Side-chain replacements in a minibinder against a DUF302 domain-containing protein

The starting design was an 86-residue helical minibinder, modelled against a DUF302 domain-containing protein. All structures and binding effects described here were computed, and none was measured.

Target sequence: MQYGYKKNLDLPFLEAVEKTKKELMNEGFGVLTEINLKATLKNKLGVDYPECIIFGACNPQFAYSSLLAENGISLFLPCNVVVQEEEGQVSVSTILPRILAKVIGNRRLSKISKIVEGKLKKVVDSVS

Starting binder sequence: SGLTPEERRRERRREIRMLRRNLRDQKRSTRVDVQVLREVLEDRKRRGESEASVRQAEEGIEFLKRNDKRYVREHRERLAELLRMQ

Co-folded model of the target and the binder:
Amino acid sequence: MQYGYKKNLDLPFLEAVEKTKKELMNEGFGVLTEINLKATLKNKLGVDYPECIIFGACNPQFAYSSLLAENGISLFLPCNVVVQEEEGQVSVSTILPRILAKVIGNRRLSKISKIVEGKLKKVVDSVS
Amino acid sequence: SGLTPEERRRERRREIRMLRRNLRDQKRSTRVDVQVLREVLEDRKRRGESEASVRQAEEGIEFLKRNDKRYVREHRERLAELLRMQ
């Protein structure tokens, strides 16, 4: 089961981070959380991990509508969008929201999730 | 800004296209969300849920419609501003 949508970028890591935030905003997503995994793992465990930043992206209207349709969706909010580097290759990826609607088994969520997924794929496709 | 006049014109045209697309997308998104919440409302009534639960769904629908009007107004105002700069 495909849970994510990923694109390799021909950009330096920090530029990819900045452009990802810009494209999220262009599609109506705010960045509610930001986790720097490289920094966290270095700080907590002393290990060196490649660049990896996790954004918690939220479109408030879709979040509100989804919560009214299925309040348990809160366990899966916000939507994660990840910018990372593996062996010099920078990528951006996002969760596929329709997989969450399928796991929960709420047909009404599928309609909203389809729109949100289209917007998140567009964010990923637009980062360049 | 450090942009040339030509670069600024390109950014303006790009923003106009984005706003027009976002207006269409927002209207479709609102229509879907309202449809979903109407189904939620009907289910809550059918199951005999509390007045507060039923009212919550009603308020959700009212908010979506009000938010759509605000979104359309704000985007049309920005479009008008950008078009005057040409």

The binder's first helix made most of the interface. At one end, its R14 and R21 formed salt bridges with target E23 and E27. In the middle, binder S29, V32, D33, V36, L37 and V40 lay across a helical surface that included target F62, S65, L68, A69, I112 and I115. Farther along, binder E39 and D43 paired with target R108, and E39 also reached K111. The binder's second helix ran alongside, with Q56, F63, L64 and N67 meeting target L68, Y64 and Q61.

1. Replacing L with N at position 64 gave no predicted change from the running best, which was still the starting design. The leucine, on the second helix, had rested against target Q61, whereas the asparagine hydrogen-bonded to target S65. Binder L37 also settled against S65. The new polar contact seems to have roughly paid for the lost packing, and L64 stayed.

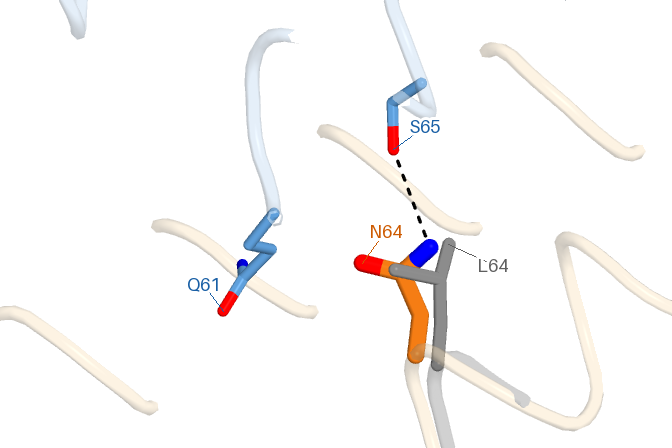
L to N at binder position 64 beside target Q61 and S65, with the old side chain gray, the new one orange and target residues blue. The close-ups each come from a single predicted structure, whose polar contacts are dashed; the description keeps to bonds found in a majority of the models.

2. With D to L at position 33, binding was expected to increase relative to the running best. The aspartate, midway along the first helix, had hydrogen-bonded to target Q61 and S65 while lying against F62. Leucine gave up those bonds but packed against the same residues and reached target I112, although binder V32 and L64 loosened from target K111 and Q61, respectively. Burying a carboxylate beside phenylalanine and isoleucine is costly, so a nonpolar side chain probably suited the site better. L33 was carried forward.

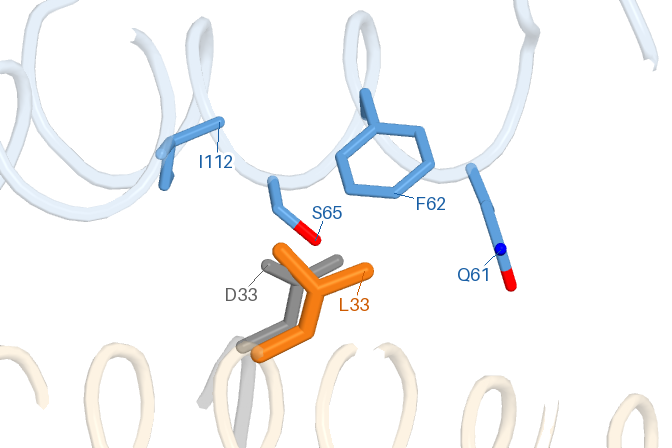
D to L at binder position 33, among target Q61, F62, S65 and I112.

3. As far as predicted binding went, D to E at position 43 was neutral. The aspartate, late in the first helix, had formed a salt bridge with target R108, which the longer glutamate only grazed. That bridge apparently contributed little, perhaps because binder E39 already engaged the same arginine. D43 was retained.

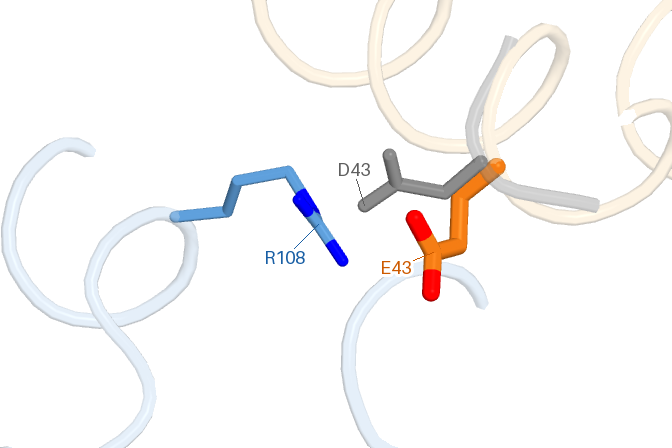
D to E at binder position 43, near target R108.

4. The variant combining F to W at position 63 with L to I at position 64 was predicted to bind more tightly than the running best. The phenylalanine had leaned on target Y64, and the larger tryptophan covered Q61 as well. At position 64, leucine and isoleucine alike only brushed target Q61 and S65. The broader ring offers a plausible explanation, but neither replacement was tried alone, so the gain belongs to the pair. Both were carried forward.

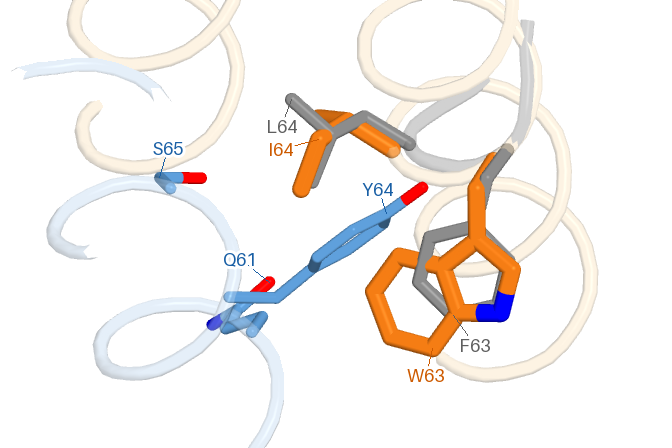
F to W at binder position 63 and L to I at position 64, with target Q61, Y64 and S65.

5. Bearing V to R at position 40, the binder was predicted to bind much less strongly. The valine had fitted against the small target residue A69. Arginine made only glancing contact with target L68, A69 and R108, while binder L37 and E39 lost their packing against target S65 and R108. A long cation probably fitted poorly in this close space, especially beside a target arginine. V40 stayed.

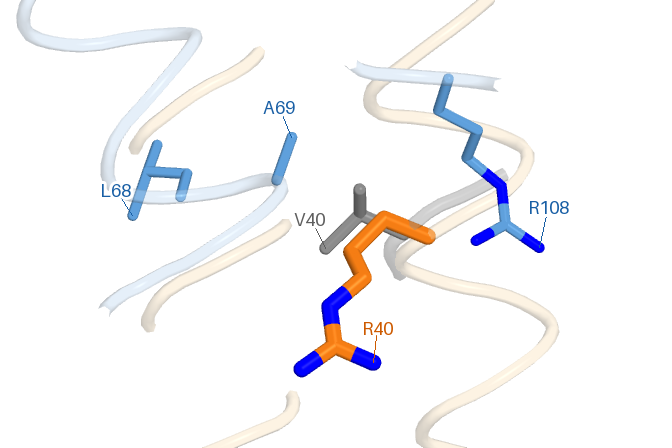
V to R at binder position 40, near target L68, A69 and R108.

6. With N to H at position 67, the binder was expected to engage the target as before. The asparagine, on the second helix, had hydrogen-bonded to target Q61, and the histidine ring lay against that glutamine instead. Elsewhere, binder D25 gained a salt bridge with target K122. Either way of meeting Q61 seemed acceptable, and N67 was kept.

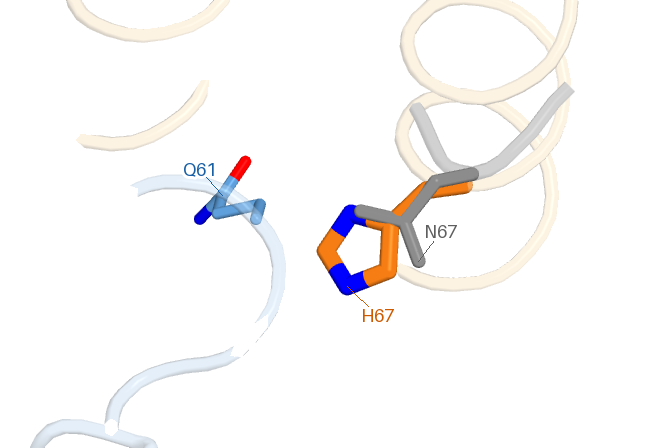
N to H at binder position 67, beside target Q61.

7. Replacing G with L at position 60 was a predicted regression from the running best. The glycine, on the second helix, had scarcely reached target Y64 and L68, while leucine packed against both and against S65. Some contacts appeared elsewhere, including binder V40 with target L68, but binder M18 left target N26, binder Q26 lost its hydrogen bond to target Q61, and binder E39 lost its bridge to target K111. Such scattered changes suggest that the added bulk shifted the whole binder on its site. G60 remained.

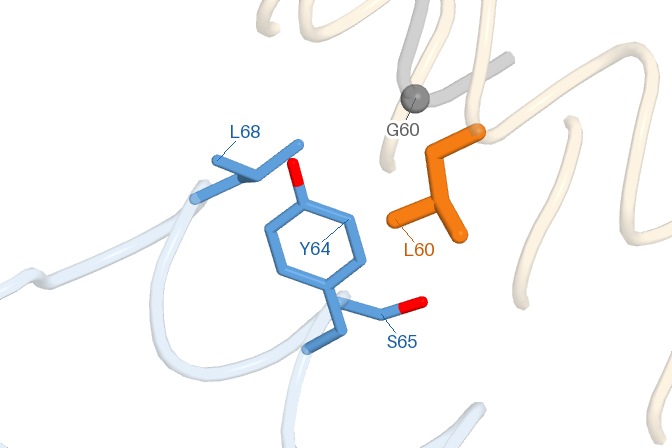
G to L at binder position 60, facing target Y64, S65 and L68.

8. Once E to W at position 39 was introduced, binding was expected to decrease. The glutamate had lain along target R108 and formed salt bridges with it and K111. Tryptophan touched both but could not balance their charge, and binder R46 now sat close to the like-charged R108. An aromatic ring can interact well with cations, yet here it seemed a poor substitute for an acid. The replacement was dropped.

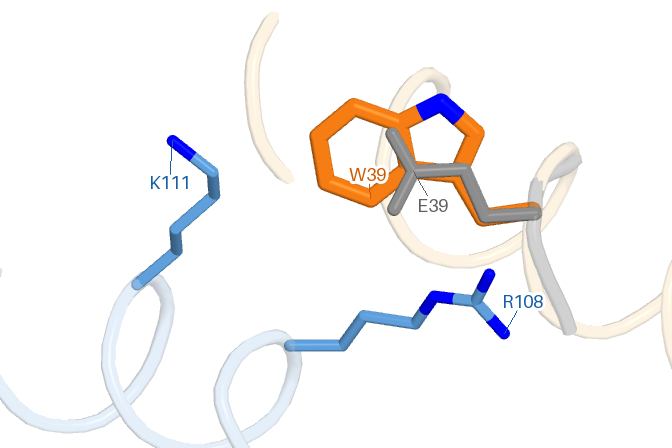
E to W at binder position 39, with target R108 and K111.

9. For predicted binding, E to Y at position 39 was detrimental. Tyrosine stayed against target R108, but the glutamate's salt bridges to R108 and K111 were gone. Its hydroxyl can hydrogen-bond but normally carries no charge, so this result also pointed to a preference for an anion beside the basic patch. E39 was retained.

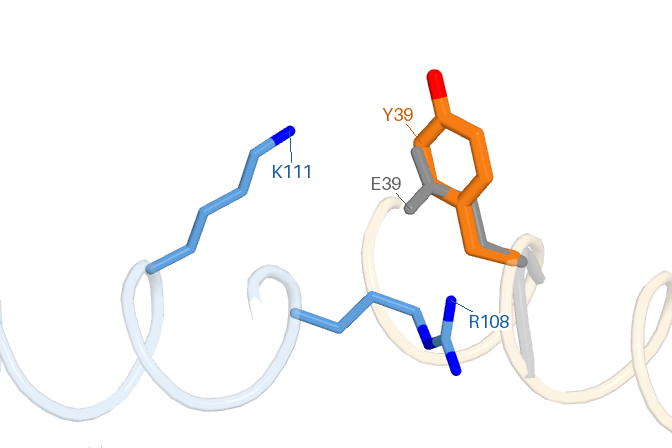
E to Y at binder position 39, with target R108 and K111.

10. The variant with E to Q at position 59 was predicted to bind about as tightly as the running best. Both side chains, projecting from the second helix, merely skimmed target Y64, so the charge had no evident partner to lose. The bridge between binder D25 and target K122 reappeared, again without a net benefit. E59 stayed.

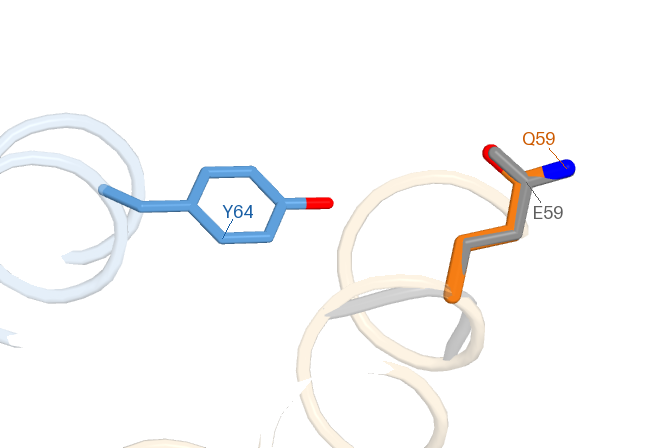
E to Q at binder position 59, near target Y64.

11. Carrying R to F at position 44, the binder was modelled as binding less strongly. The arginine, near the end of the first helix, had donated a hydrogen bond to the backbone of target L68. Phenylalanine has no side-chain donor and hardly reached that leucine, so it probably lost a useful anchor without supplying packing in return. R44 was kept.

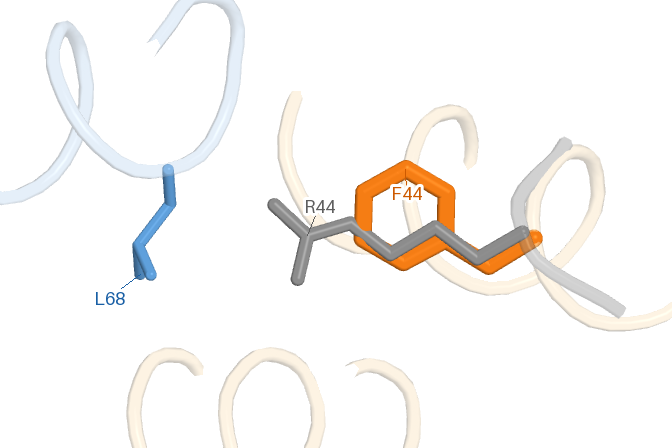
R to F at binder position 44, beside target L68.

12. With D to H at position 25 and E to M at position 39, the binder was expected to bind far less readily. Binder D25, on the first helix, had been only marginally in contact with target K122, while E39 had bridged to target R108 and K111. The variant could not be placed reliably on the target, so its new contacts could not be read. Losing the acid at position 39 fits the earlier rounds, but the histidine may have contributed too. Neither replacement was kept.

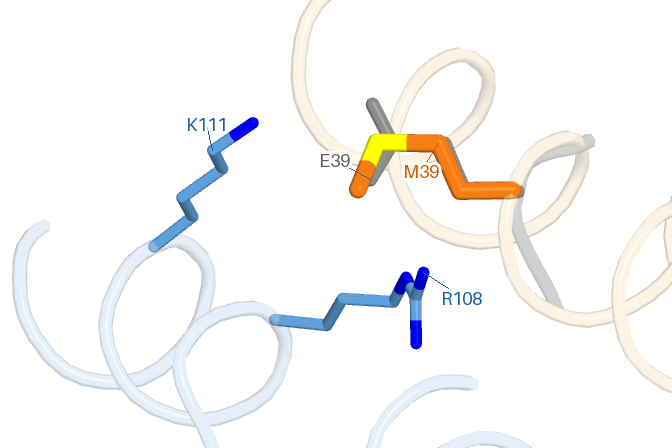
E to M at binder position 39 near target R108 and K111, with the variant laid onto the earlier design's pose.

13. Replacing N with V at position 22 was a predicted improvement on the running best. This first-helix asparagine had hydrogen-bonded to the backbone of target N26 in the starting design, but by now it only brushed N26 and K122. Valine made similarly light contact with target N26 and E27, and binder W63 gained packing against target P60. A subtle adjustment of the pose is possible, but the local contacts do not explain the gain. V22 was carried forward.

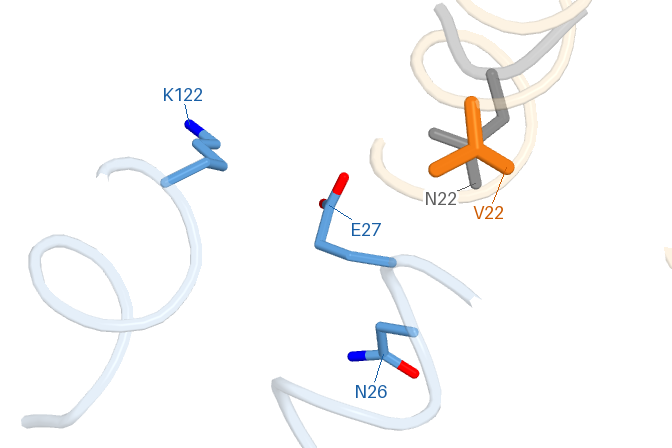
N to V at binder position 22, near target N26, E27 and K122.

14. With M to L at position 18, binding was expected to stay level with the running best. Leucine rested against target N26 as methionine had, although binder V36 lost its packing against target R108. This spot early in the first helix appeared to accept either medium-sized nonpolar side chain. M18 remained.

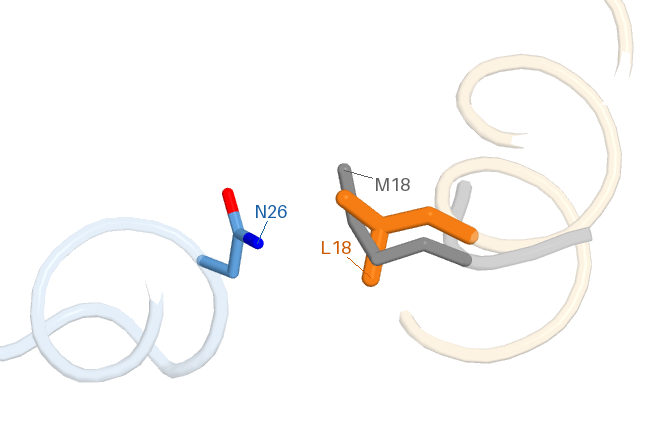
M to L at binder position 18, against target N26.

15. In terms of predicted binding, E to V at position 39 was severely detrimental. In the running best, the glutamate now bridged to target R107 as well as R108 and K111. With valine, no dependable bound arrangement emerged. Valine lacks both the charge and the reach of glutamate and is less suited to a helix, which may explain why it fared worse than the aromatic replacements. E39 stayed.

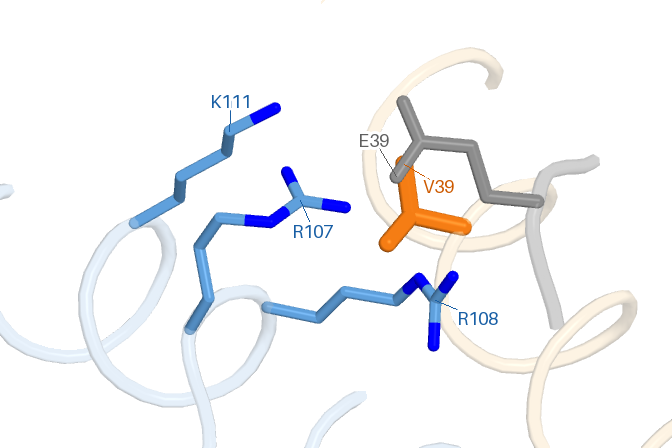
E to V at binder position 39 near target R107, R108 and K111, with the variant laid onto the earlier design's pose.

16. The variant with L to F at position 33 was predicted to bind far less tightly than the running best. Leucine had nestled among target Q61, F62 and I112. Phenylalanine kept Q61 and I112 and reached I115, but lost F62. Binder S29 also came away from target F62, and binder N67 lost its hydrogen bond to target Q61. Together with round 2, this suggested a hydrophobic site that accommodates leucine but not a large, rigid ring. L33 was retained.

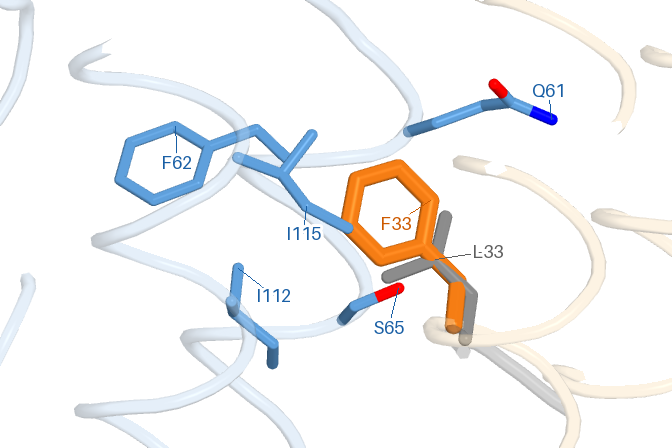
L to F at binder position 33, among target Q61, F62, S65, I112 and I115.

17. Bearing I to D at position 64, the binder was expected to bind much less strongly. The isoleucine had by now settled against target Q61. Aspartate instead hydrogen-bonded to target S65, and binder W63 lost contact with target P60. Asparagine had bonded to the same serine without penalty in round 1, albeit in an earlier design, so the likely cost was a partly buried charge with no positive partner. I64 was kept.

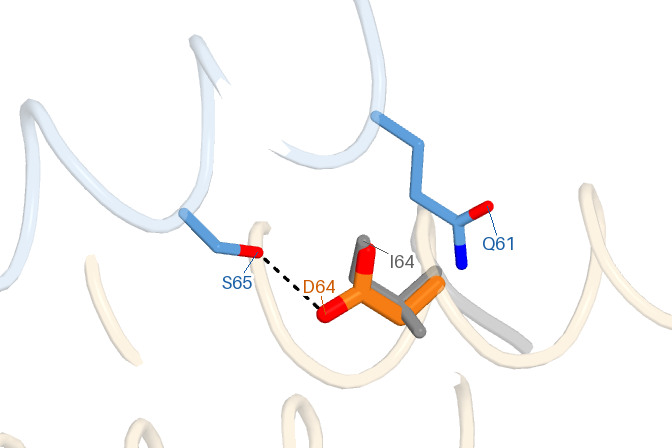
I to D at binder position 64, with target Q61 and S65.

18. With E to Y at position 59, the binder was predicted to bind about as readily as before. Like glutamate and glutamine, tyrosine only grazed target Y64, consistent with a position at the fringe of the interface. Binder W63 lost its contact with target P60 here too, suggesting that this contact alone mattered little. E59 stayed.

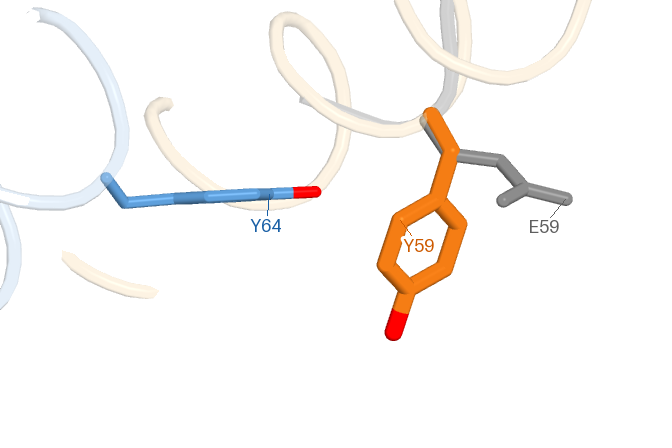
E to Y at binder position 59, near target Y64.

The best design overall came from round 13 and differed from the start by N to V at position 22, D to L at position 33, F to W at position 63 and L to I at position 64. Its interface was modelled with confidence, and its predicted binding was far better than that of the starting design.

Final binder sequence: SGLTPEERRRERRREIRMLRRVLRDQKRSTRVLVQVLREVLEDRKRRGESEASVRQAEEGIEWIKRNDKRYVREHRERLAELLRMQ

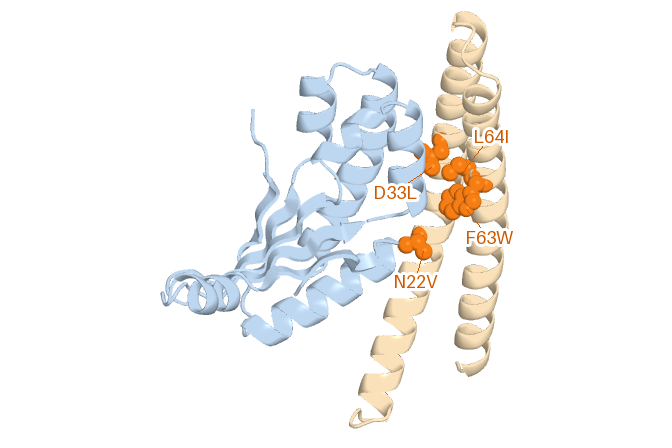
The whole final complex, with the target pale blue, the binder pale orange and the side chains that differ from the start as orange spheres.

For this target, the predictions favored a closely fitted nonpolar center. That meant leucine at binder position 33 against target Q61, F62 and I112, valine at 40 against target A69, and glycine rather than leucine at 60. They also favored W63 and I64 as a pair around target Q61 and Y64, and valine at 22 for reasons that remained unclear. Binder V32, V36 and L37 completed the packing but were never varied.

Around that center, the predictions favored glutamate at binder position 39, facing target R107, R108 and K111, and arginine at 44, bonding to the backbone of target L68. The salt bridges from binder R14 and R21 to target E23 and E27 persisted but went untested, while binder positions 18, 43, 59 and 67 tolerated the replacements tried. The changes the predictions argued against were a charge at 33, 40 or 64, excess bulk at 33, 40 or 60, and loss of the acid at 39 or the hydrogen-bond donor at 44.